The target is a DUF1257 domain-containing protein from Streptosporangiales, with the sequence: MSHFTKVRTRLADGEVLRRALAEMGHTVEPAGRGVRGYLGRRTKAEFKIRPAGGDHEIGFAPSDEGYVLVADWWGIRGLREEPFVRDLKQKYALVSTLSTLAERGFEVDRRSVDEKSGDIRVVLRRVAV

The starting design is an 89-residue minibinder: MKKKKKAESVPEIPLAPGVKIFFYKEGEEIYGELELQGPITEEDLKAAVEELIELAALFDKFKKKAKNKPFDYEAFQKLLEEFLKELEK

The predicted pose of the binder on its target:
């Protein structure tokens, strides 16, 4: 019996997604032999991470509308699905935005995170004017 | 720990749900402070980036017309207010 569930997202760019995961402190690796779950069961994905505190993994598989997270959440320790997905979406948005803005002649002057609110502030400068 | 305050009341421009920007001048440079709050979908992110790129084009045109003149911050703020009105359409 599979305990893997799928969480759909609209996060379409795999390179941006991998960078976002790395900025959150995760080691991103190819899925290889699959995403580890309950009783050593595995499911397919493109790449994966292994949260601290356990052997269960979170996989990321492409779909028509973006990446789908595939994980056996019962065995994931050290993080929970909804806060993780929320934080991932926010980091993805930041990485994607900065990448696009750099292509359009903006330069990041500095970045900060408000520890109380979690809000991200980025100071930009217009370079190609 | 106190956060730095914006210089006086500067309008914030909503680009998408959870994404805002405001502009300020420091010396001869124009800066934009982008603020991201909460999870942002890919759709909202794309919308915010498109709006910001349109703002940048507007700024570039404004700067070209003001070449060799001191930067008129009040004229720039009026331009931003006009941009905000267009967003409501």
């Amino acid at each position: 019996m599979s305990h893997f569930t799928k969480v759909r997202t609209r996060l379409a760019d795999g390179e941006v997604l991998r960078r976002a995961l790395a900025e959150m402190g995760h080691t991103v690796e190819p899925a290889g032999r699959g995403v580890r779950g309950y009783l050593g069961r595995r499911t397919k994905a493109e790449f994966k991470i292994r949260p601290a505190g356990g052997d269960h993994e979170i996989g990321f598989a492409p779909s028509d509308e973006g990446y789908v997270l595939v994980a056996d959440w019962w065995g994931i320790r050290g993080l929970r699905e909804e806060p993780f997905v929320r934080d991932l979406k926010q980091k993805y948005a930041l990485v994607s935005t900065l990448s696009t803005l750099a292509e359009r002649g903006f330069e990041v002057d500095r970045r900060s995170v408000d520890e109380k609110s979690g809000d991200i502030r980025v100071v930009l400068r217009r370079v190609a004017v | 720990m106190k956060k730095k305050k914006k210089a006086e009341s500067v309008p914030e421009i909503p680009l998408a749900p959870g994404v805002k920007i405001f502009f300020y001048k420091e010396g001869e440079e124009i800066y934009g402070e982008l603020e991201l709050q909460g999870p942002i979908t890919e759709e909202d992110l794309k919308a915010a980036v498109e709006e910001l790129i349109e703002l940048a084009a507007l700024f570039d045109k404004f700067k070209k017309k003001a070449k060799n003149k001191p930067f008129d911050y009040e004229a720039f703020q009026k331009l931003l207010e006009e941009f905000l009105k267009e967003l409501e359409k």

The site combines a target strand, running through I120 to R126, with a helix bearing A93, T97, L101 and R104. The binder's third strand pairs with the target strand through backbone hydrogen bonds, while its first helix rests against the target helix and nearby F106. All structures and binding changes here are computed, not measured. Each mutant is built from and compared with the reference, the best design so far.

## Mutant 1: L52N

L52N is predicted to bind much less strongly than the starting design. L52, on the binder's first helix, lies against target L101 and F106, whereas the mutant has no reliable placement on the target. A polar amide is probably a poor partner for this hydrophobic patch.

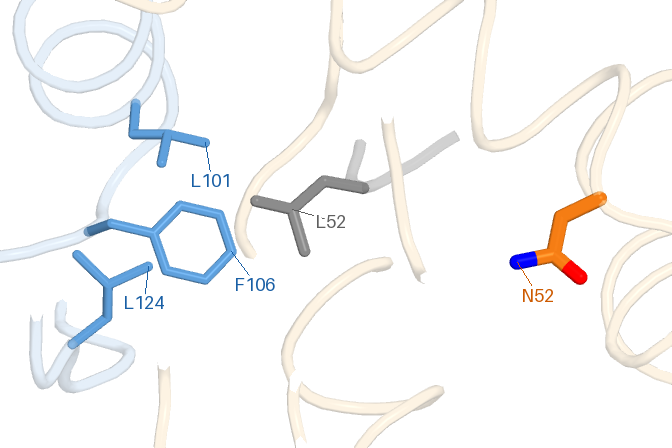
L52N overlaid on the reference pose near target L101, F106 and L124, with the old side chain gray, the new one orange and target residues blue. Throughout, dashed lines are the polar contacts of just the one model drawn; the text goes by what most predictions agree on, which may be fewer bonds.

## Mutant 2: E29D and L34A

In the model, this pair appears to compromise binding severely. Both lie on the binder's pairing strand, where E29 only grazes target R125, but L34 bonds to the backbone of V122 and contacts V122 and L124. No convincing complex forms. Lost leucine bulk is the likelier cause, although neither mutation is tested alone.

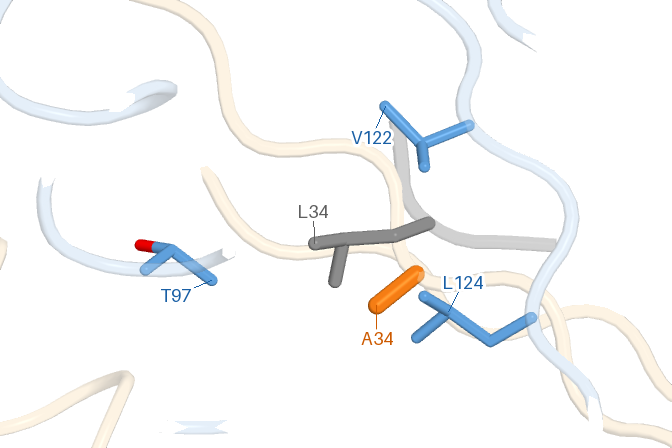
L34A overlaid on the reference pose near target T97, V122 and L124.

## Mutant 3: K3Y, L34F, E35D and E43Y

This mutant is expected to bind far less tightly than the reference. Binder K3, in a loop, and E43, in the first helix, have no lasting target contacts, while E35 forms a salt bridge with target R121. The mutant's position is unresolved. Phenylalanine may crowd the space that L34 fills, but the four effects cannot be separated.

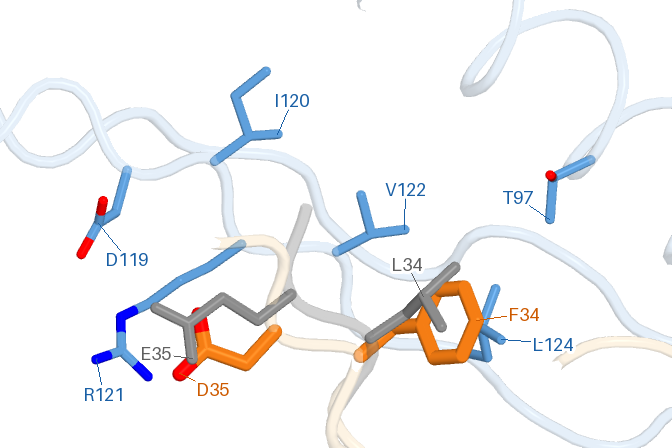
L34F and E35D near target D119, R121, V122 and L124.

## Mutant 4: L36R

Predicted binding is much weaker with L36R. Binder L36, at the end of the pairing strand, bonds to the backbone of target I120, and the mutant finds no dependable docking position. Arginine could make the same backbone bond, so its long, charged side chain is the probable obstacle.

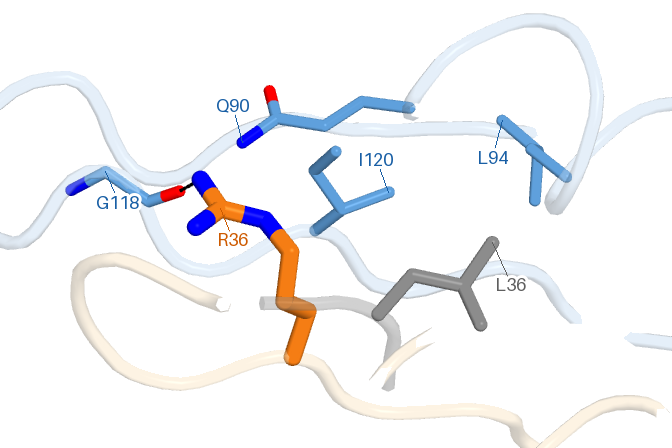
L36R near target Q90, L94, G118 and I120.

## Mutant 5: V49E

V49E appears to boost modelled binding. On the binder's first helix, V49 rests against target T97, whereas E49 only brushes Y92 and S96, and the whole binder shifts. Binder I21 now meets target L101, F23 meets F106, and I30 bonds to the backbone of R126. Binder E35 no longer sits beside the like-charged target D119, although L52 loses L101 and I53 loses R104.

The gain seems to come from the new arrangement more than from the glutamate's own contacts. This mutant becomes the reference.

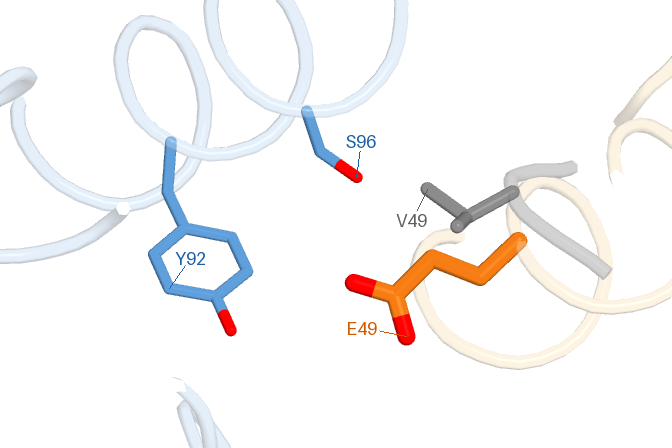
V49E near target Y92 and S96, with the old binder overlaid on the new pose.

## Mutant 6: P39D

The P39D mutant is predicted to bind less tightly than the reference. In the loop after the pairing strand, P39 contacts target R86, but D39 only grazes Q90. The binder moves again, gaining contacts through L52, I53 and D60 while losing those of I21 with target L101, E33 with V123 and L34 with T97. In this background, that exchange appears unfavorable.

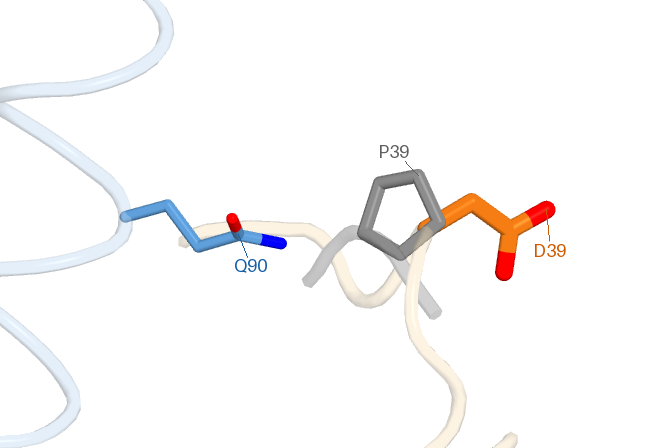
P39D near target Q90, with the old binder overlaid on the new pose.

## Mutant 7: Y24R, Y31F, E33K and E42D

Computed binding is weaker for this combination. On the binder's second strand, R24 loses the tyrosine's faint contact with target V123, while on the third, F31 preserves contacts with V123 and R125. K33 replaces a salt bridge to target R121 with two neighboring positive charges. In the first helix, the shorter D42 keeps its salt bridge to target K89 but loses contact with T9 and a hydrogen bond to the R10 backbone. Either of these last two mutations could account for the decline.

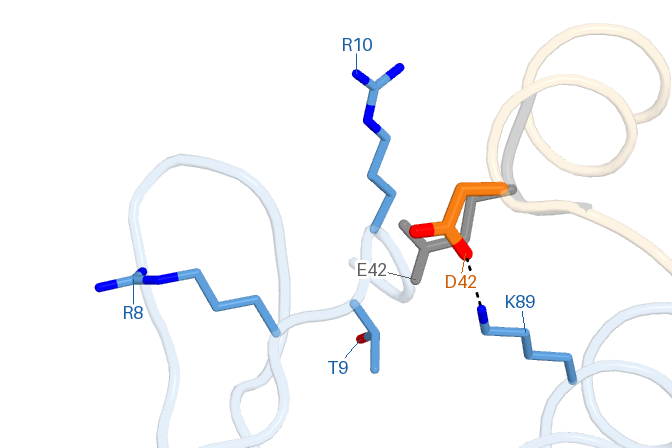
E42D near target R8, T9, R10 and K89.

## Mutant 8: A56G

A56G appears to compromise predicted binding severely. A56, in the binder's first helix, touches target R104, while G56 makes no lasting contact. Binder L52 regains target L101, but I21 loses it, L36 leaves A93, and G38 loses its bond to D119. Removing the methyl group may unsettle the fit in this particular background.

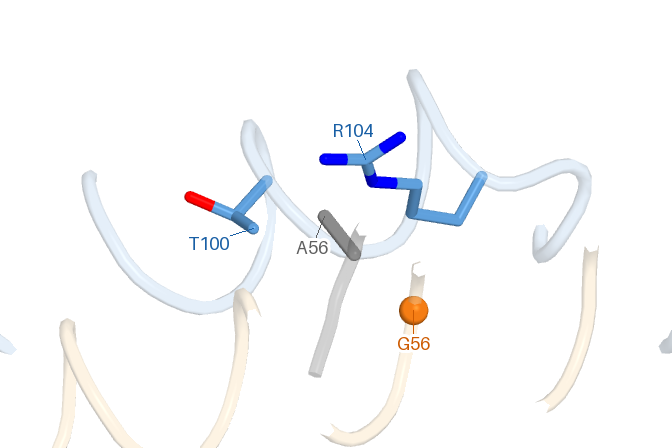
A56G near target T100 and R104.

## Mutant 9: I30P and L34F

This mutant is expected to bind far less tightly than the reference. Binder I30 contacts target F106 and R126 and bonds to the R126 backbone, whereas P30 merely brushes A128. Proline lacks the amide hydrogen used in strand pairing. The strand also slips, so that F34 pairs with target L124 instead of V122 and lies against F106 and R126. Either mutation could drive this displacement.

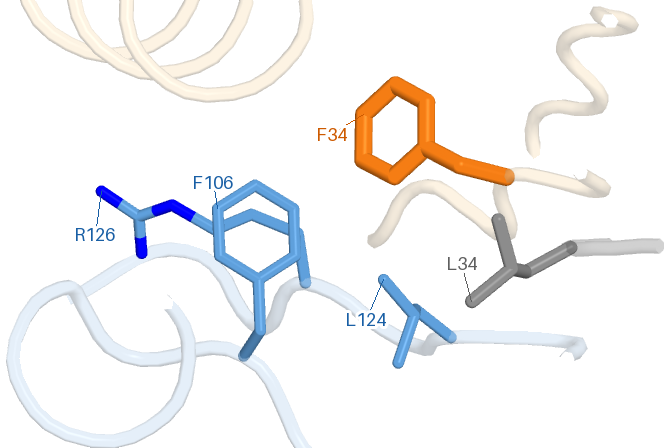
L34F near target F106, L124 and R126, with the old binder overlaid on the new pose.

## Mutant 10: I30L, G32A, E35D and A56G

Together, these mutations are predicted to strengthen binding. On the pairing strand, L30 keeps the isoleucine's contacts, and D35 keeps the salt bridge to target R121. A32 retains its backbone bond to target L124 and adds a methyl group against F106. In the helix, G56 now makes a backbone hydrogen bond to target R104. Binder E49 also bonds to target S96 and I40 reaches A93, though F71 loses R126.

No single mutation can take the credit, but the presence of A56G shows that its effect must be judged in context. All four enter the reference.

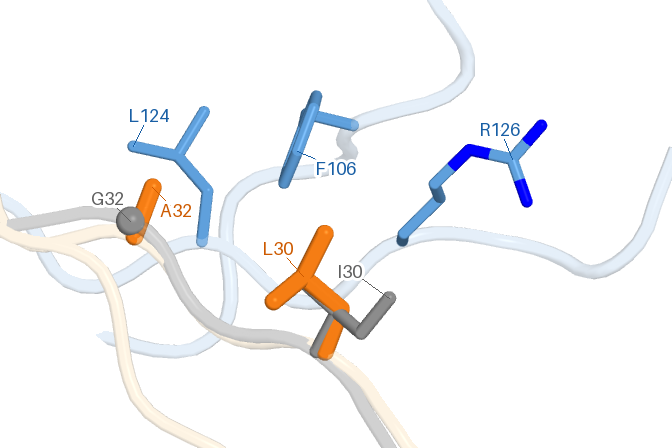
I30L and G32A near target F106, L124 and R126.

## Mutant 11: Y31H and L34Y

In the model, this pair appears to weaken binding greatly. Binder Y31 lies against target R125 and L34 pairs with V122, but the mutant cannot be placed with confidence. A bulky, hydroxyl-bearing ring may fit poorly at position 34, although H31 could also contribute.

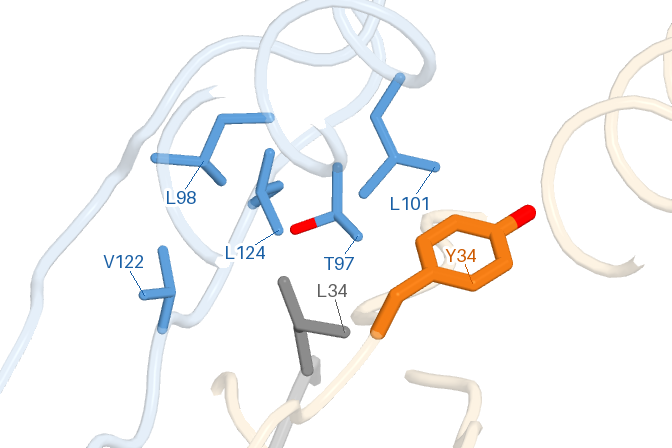
L34Y overlaid on the reference pose near target T97, L98, L101, V122 and L124.

## Mutant 12: F22K

The F22K mutant is predicted to bind more tightly than the reference. Neither residue at this position on the binder's second strand has a lasting target contact. The only addition is a contact between binder D35 and target R121, which does little to explain the gain. F22K is carried forward.

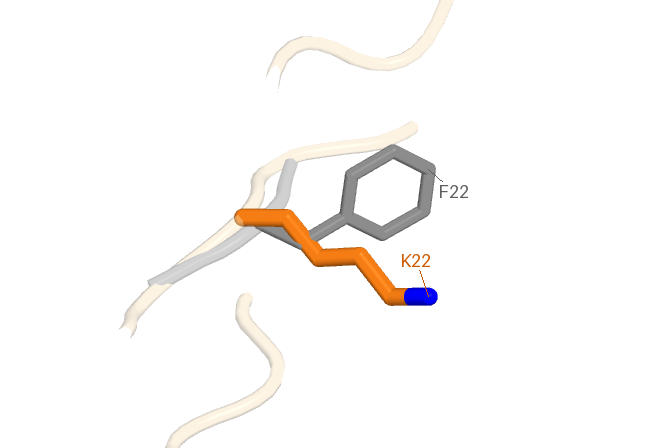
F22K, with no target residue close enough to be drawn.

## Mutant 13: P39D and F59W

Computed binding is stronger with this pair. In the binder's first helix, F59 touches target R104 and R126, and the larger W59 reaches F106 as well. A broad indole ring suits an aromatic patch flanked by arginines. D39 keeps the loop's contact with target R86, and the backbones of binder L36 and Q37 gain bonds to Q90, while E33 loses V123 and Q37 loses D119.

P39D alone was unfavorable earlier, which points toward tryptophan, but the background has changed and F59W is not isolated. Both are kept.

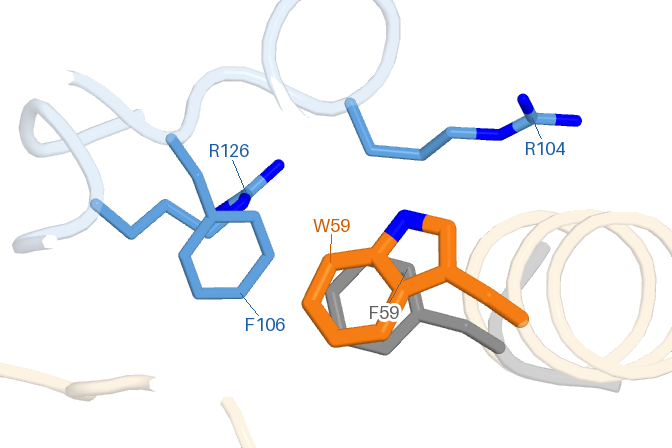
F59W near target R104, F106 and R126.

## Mutant 14: L34E

L34E appears to compromise modelled binding severely. Binder L34 pairs with target V122, whereas the mutant has no reliable bound position. The carboxylate would face a largely hydrophobic groove between the target's strand and helix. Together with the alanine and aromatic mutants, this suggests that both size and nonpolar character matter here.

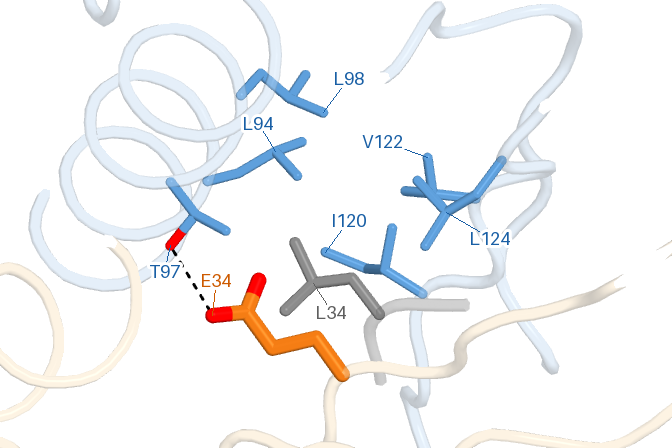
L34E near target L94, T97, L98, I120, V122 and L124.

## Mutant 15: L30W

The L30W mutant is expected to bind far less tightly than the reference. W30 keeps the backbone bond to target R126 but loses the leucine's side-chain contacts with F106 and R126, and binder Y31 loses V123. The indole is probably too large for a space that accepts leucine or isoleucine.

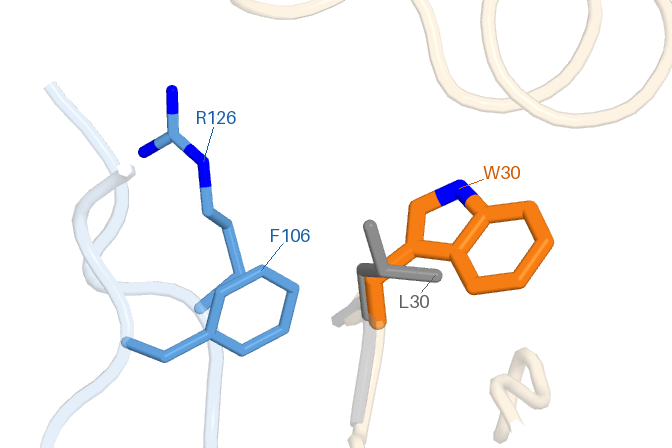
L30W near target F106 and R126.

## Mutant 16: D60R

Predicted binding is much weaker with D60R. D60, on the binder's first helix, forms a salt bridge with target R104, whereas R60 places a positive charge beside it. Exchanging attraction for repulsion is the likely cause.

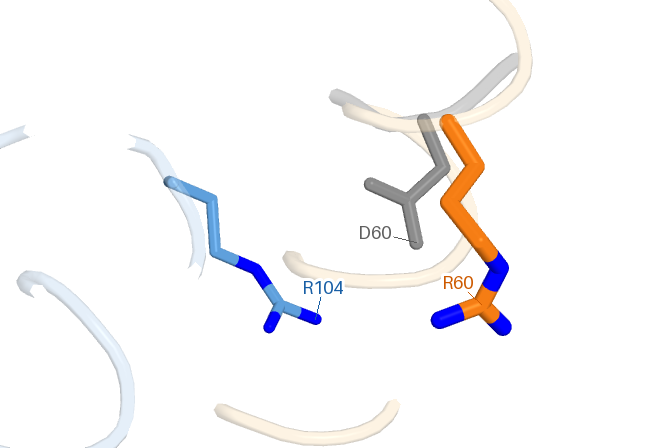
D60R near target R104.

## Mutant 17: E29Y and L36R

In the model, this pair appears to weaken binding greatly. Binder E29 forms a salt bridge with target R125, while L36 contacts A93 and L94 and bonds through its backbone to Q90 and I120. No convincing complex remains. Tyrosine removes a complementary charge, and arginine, already unfavorable alone, brings a charge to a nonpolar surface.

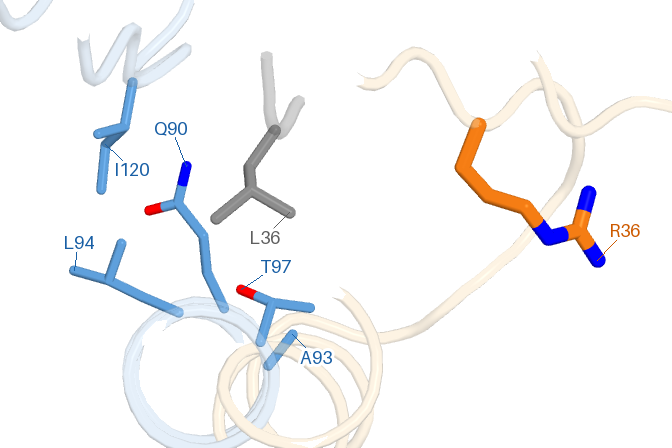
L36R overlaid on the reference pose near target Q90, A93, L94, T97 and I120.

## What the target favors

The best design is mutant 13, carrying F22K, I30L, G32A, E35D, P39D, V49E, A56G and F59W. Its modelled interface is confident, and it is predicted to bind much more strongly than the starting design.

Its sequence is: MKKKKKAESVPEIPLAPGVKIKFYKEGEELYAELDLQGDITEEDLKAAEEELIELGALWDKFKKKAKNKPFDYEAFQKLLEEFLKELEK

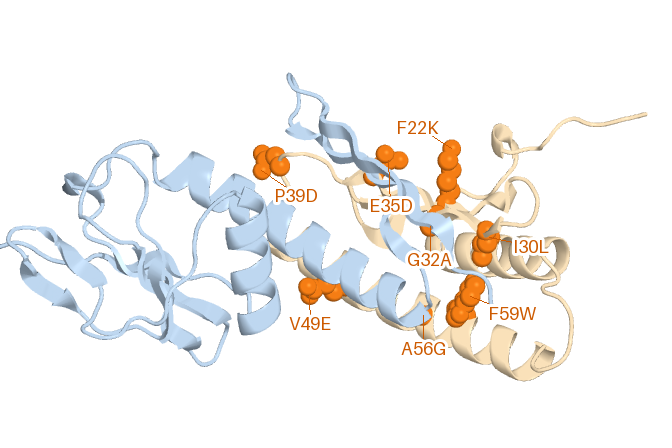
The final complex, with the target pale blue, the binder pale orange and side chains that differ from the start shown as orange spheres.

The predictions favor a binder strand whose positions 30, 32, 34 and 36 pair with target R126, L124, V122 and I120. These positions suit closely fitted nonpolar side chains: leucine or isoleucine at 30, a small residue at 32, and leucine at 34 and 36. On the strand's other face, acids at 29, 33 and 35 complement target R125 and R121.

Around that strand, the best model covers target L101 and F106 with binder I21, F23 and W59, and sets L52 against T97 and T100. Binder E42 bonds to the target R10 backbone, E49 to S96, and D60 pairs with R104. The predictions argue against proline or tryptophan at 30, charge at 34 or 36, asparagine at 52, and positive residues facing the target's arginines. Alanine and aromatic rings at 34 also look unfavorable, though they appear only in combinations, while glycine at 56 and aspartate at 39 depend on the mutations around them.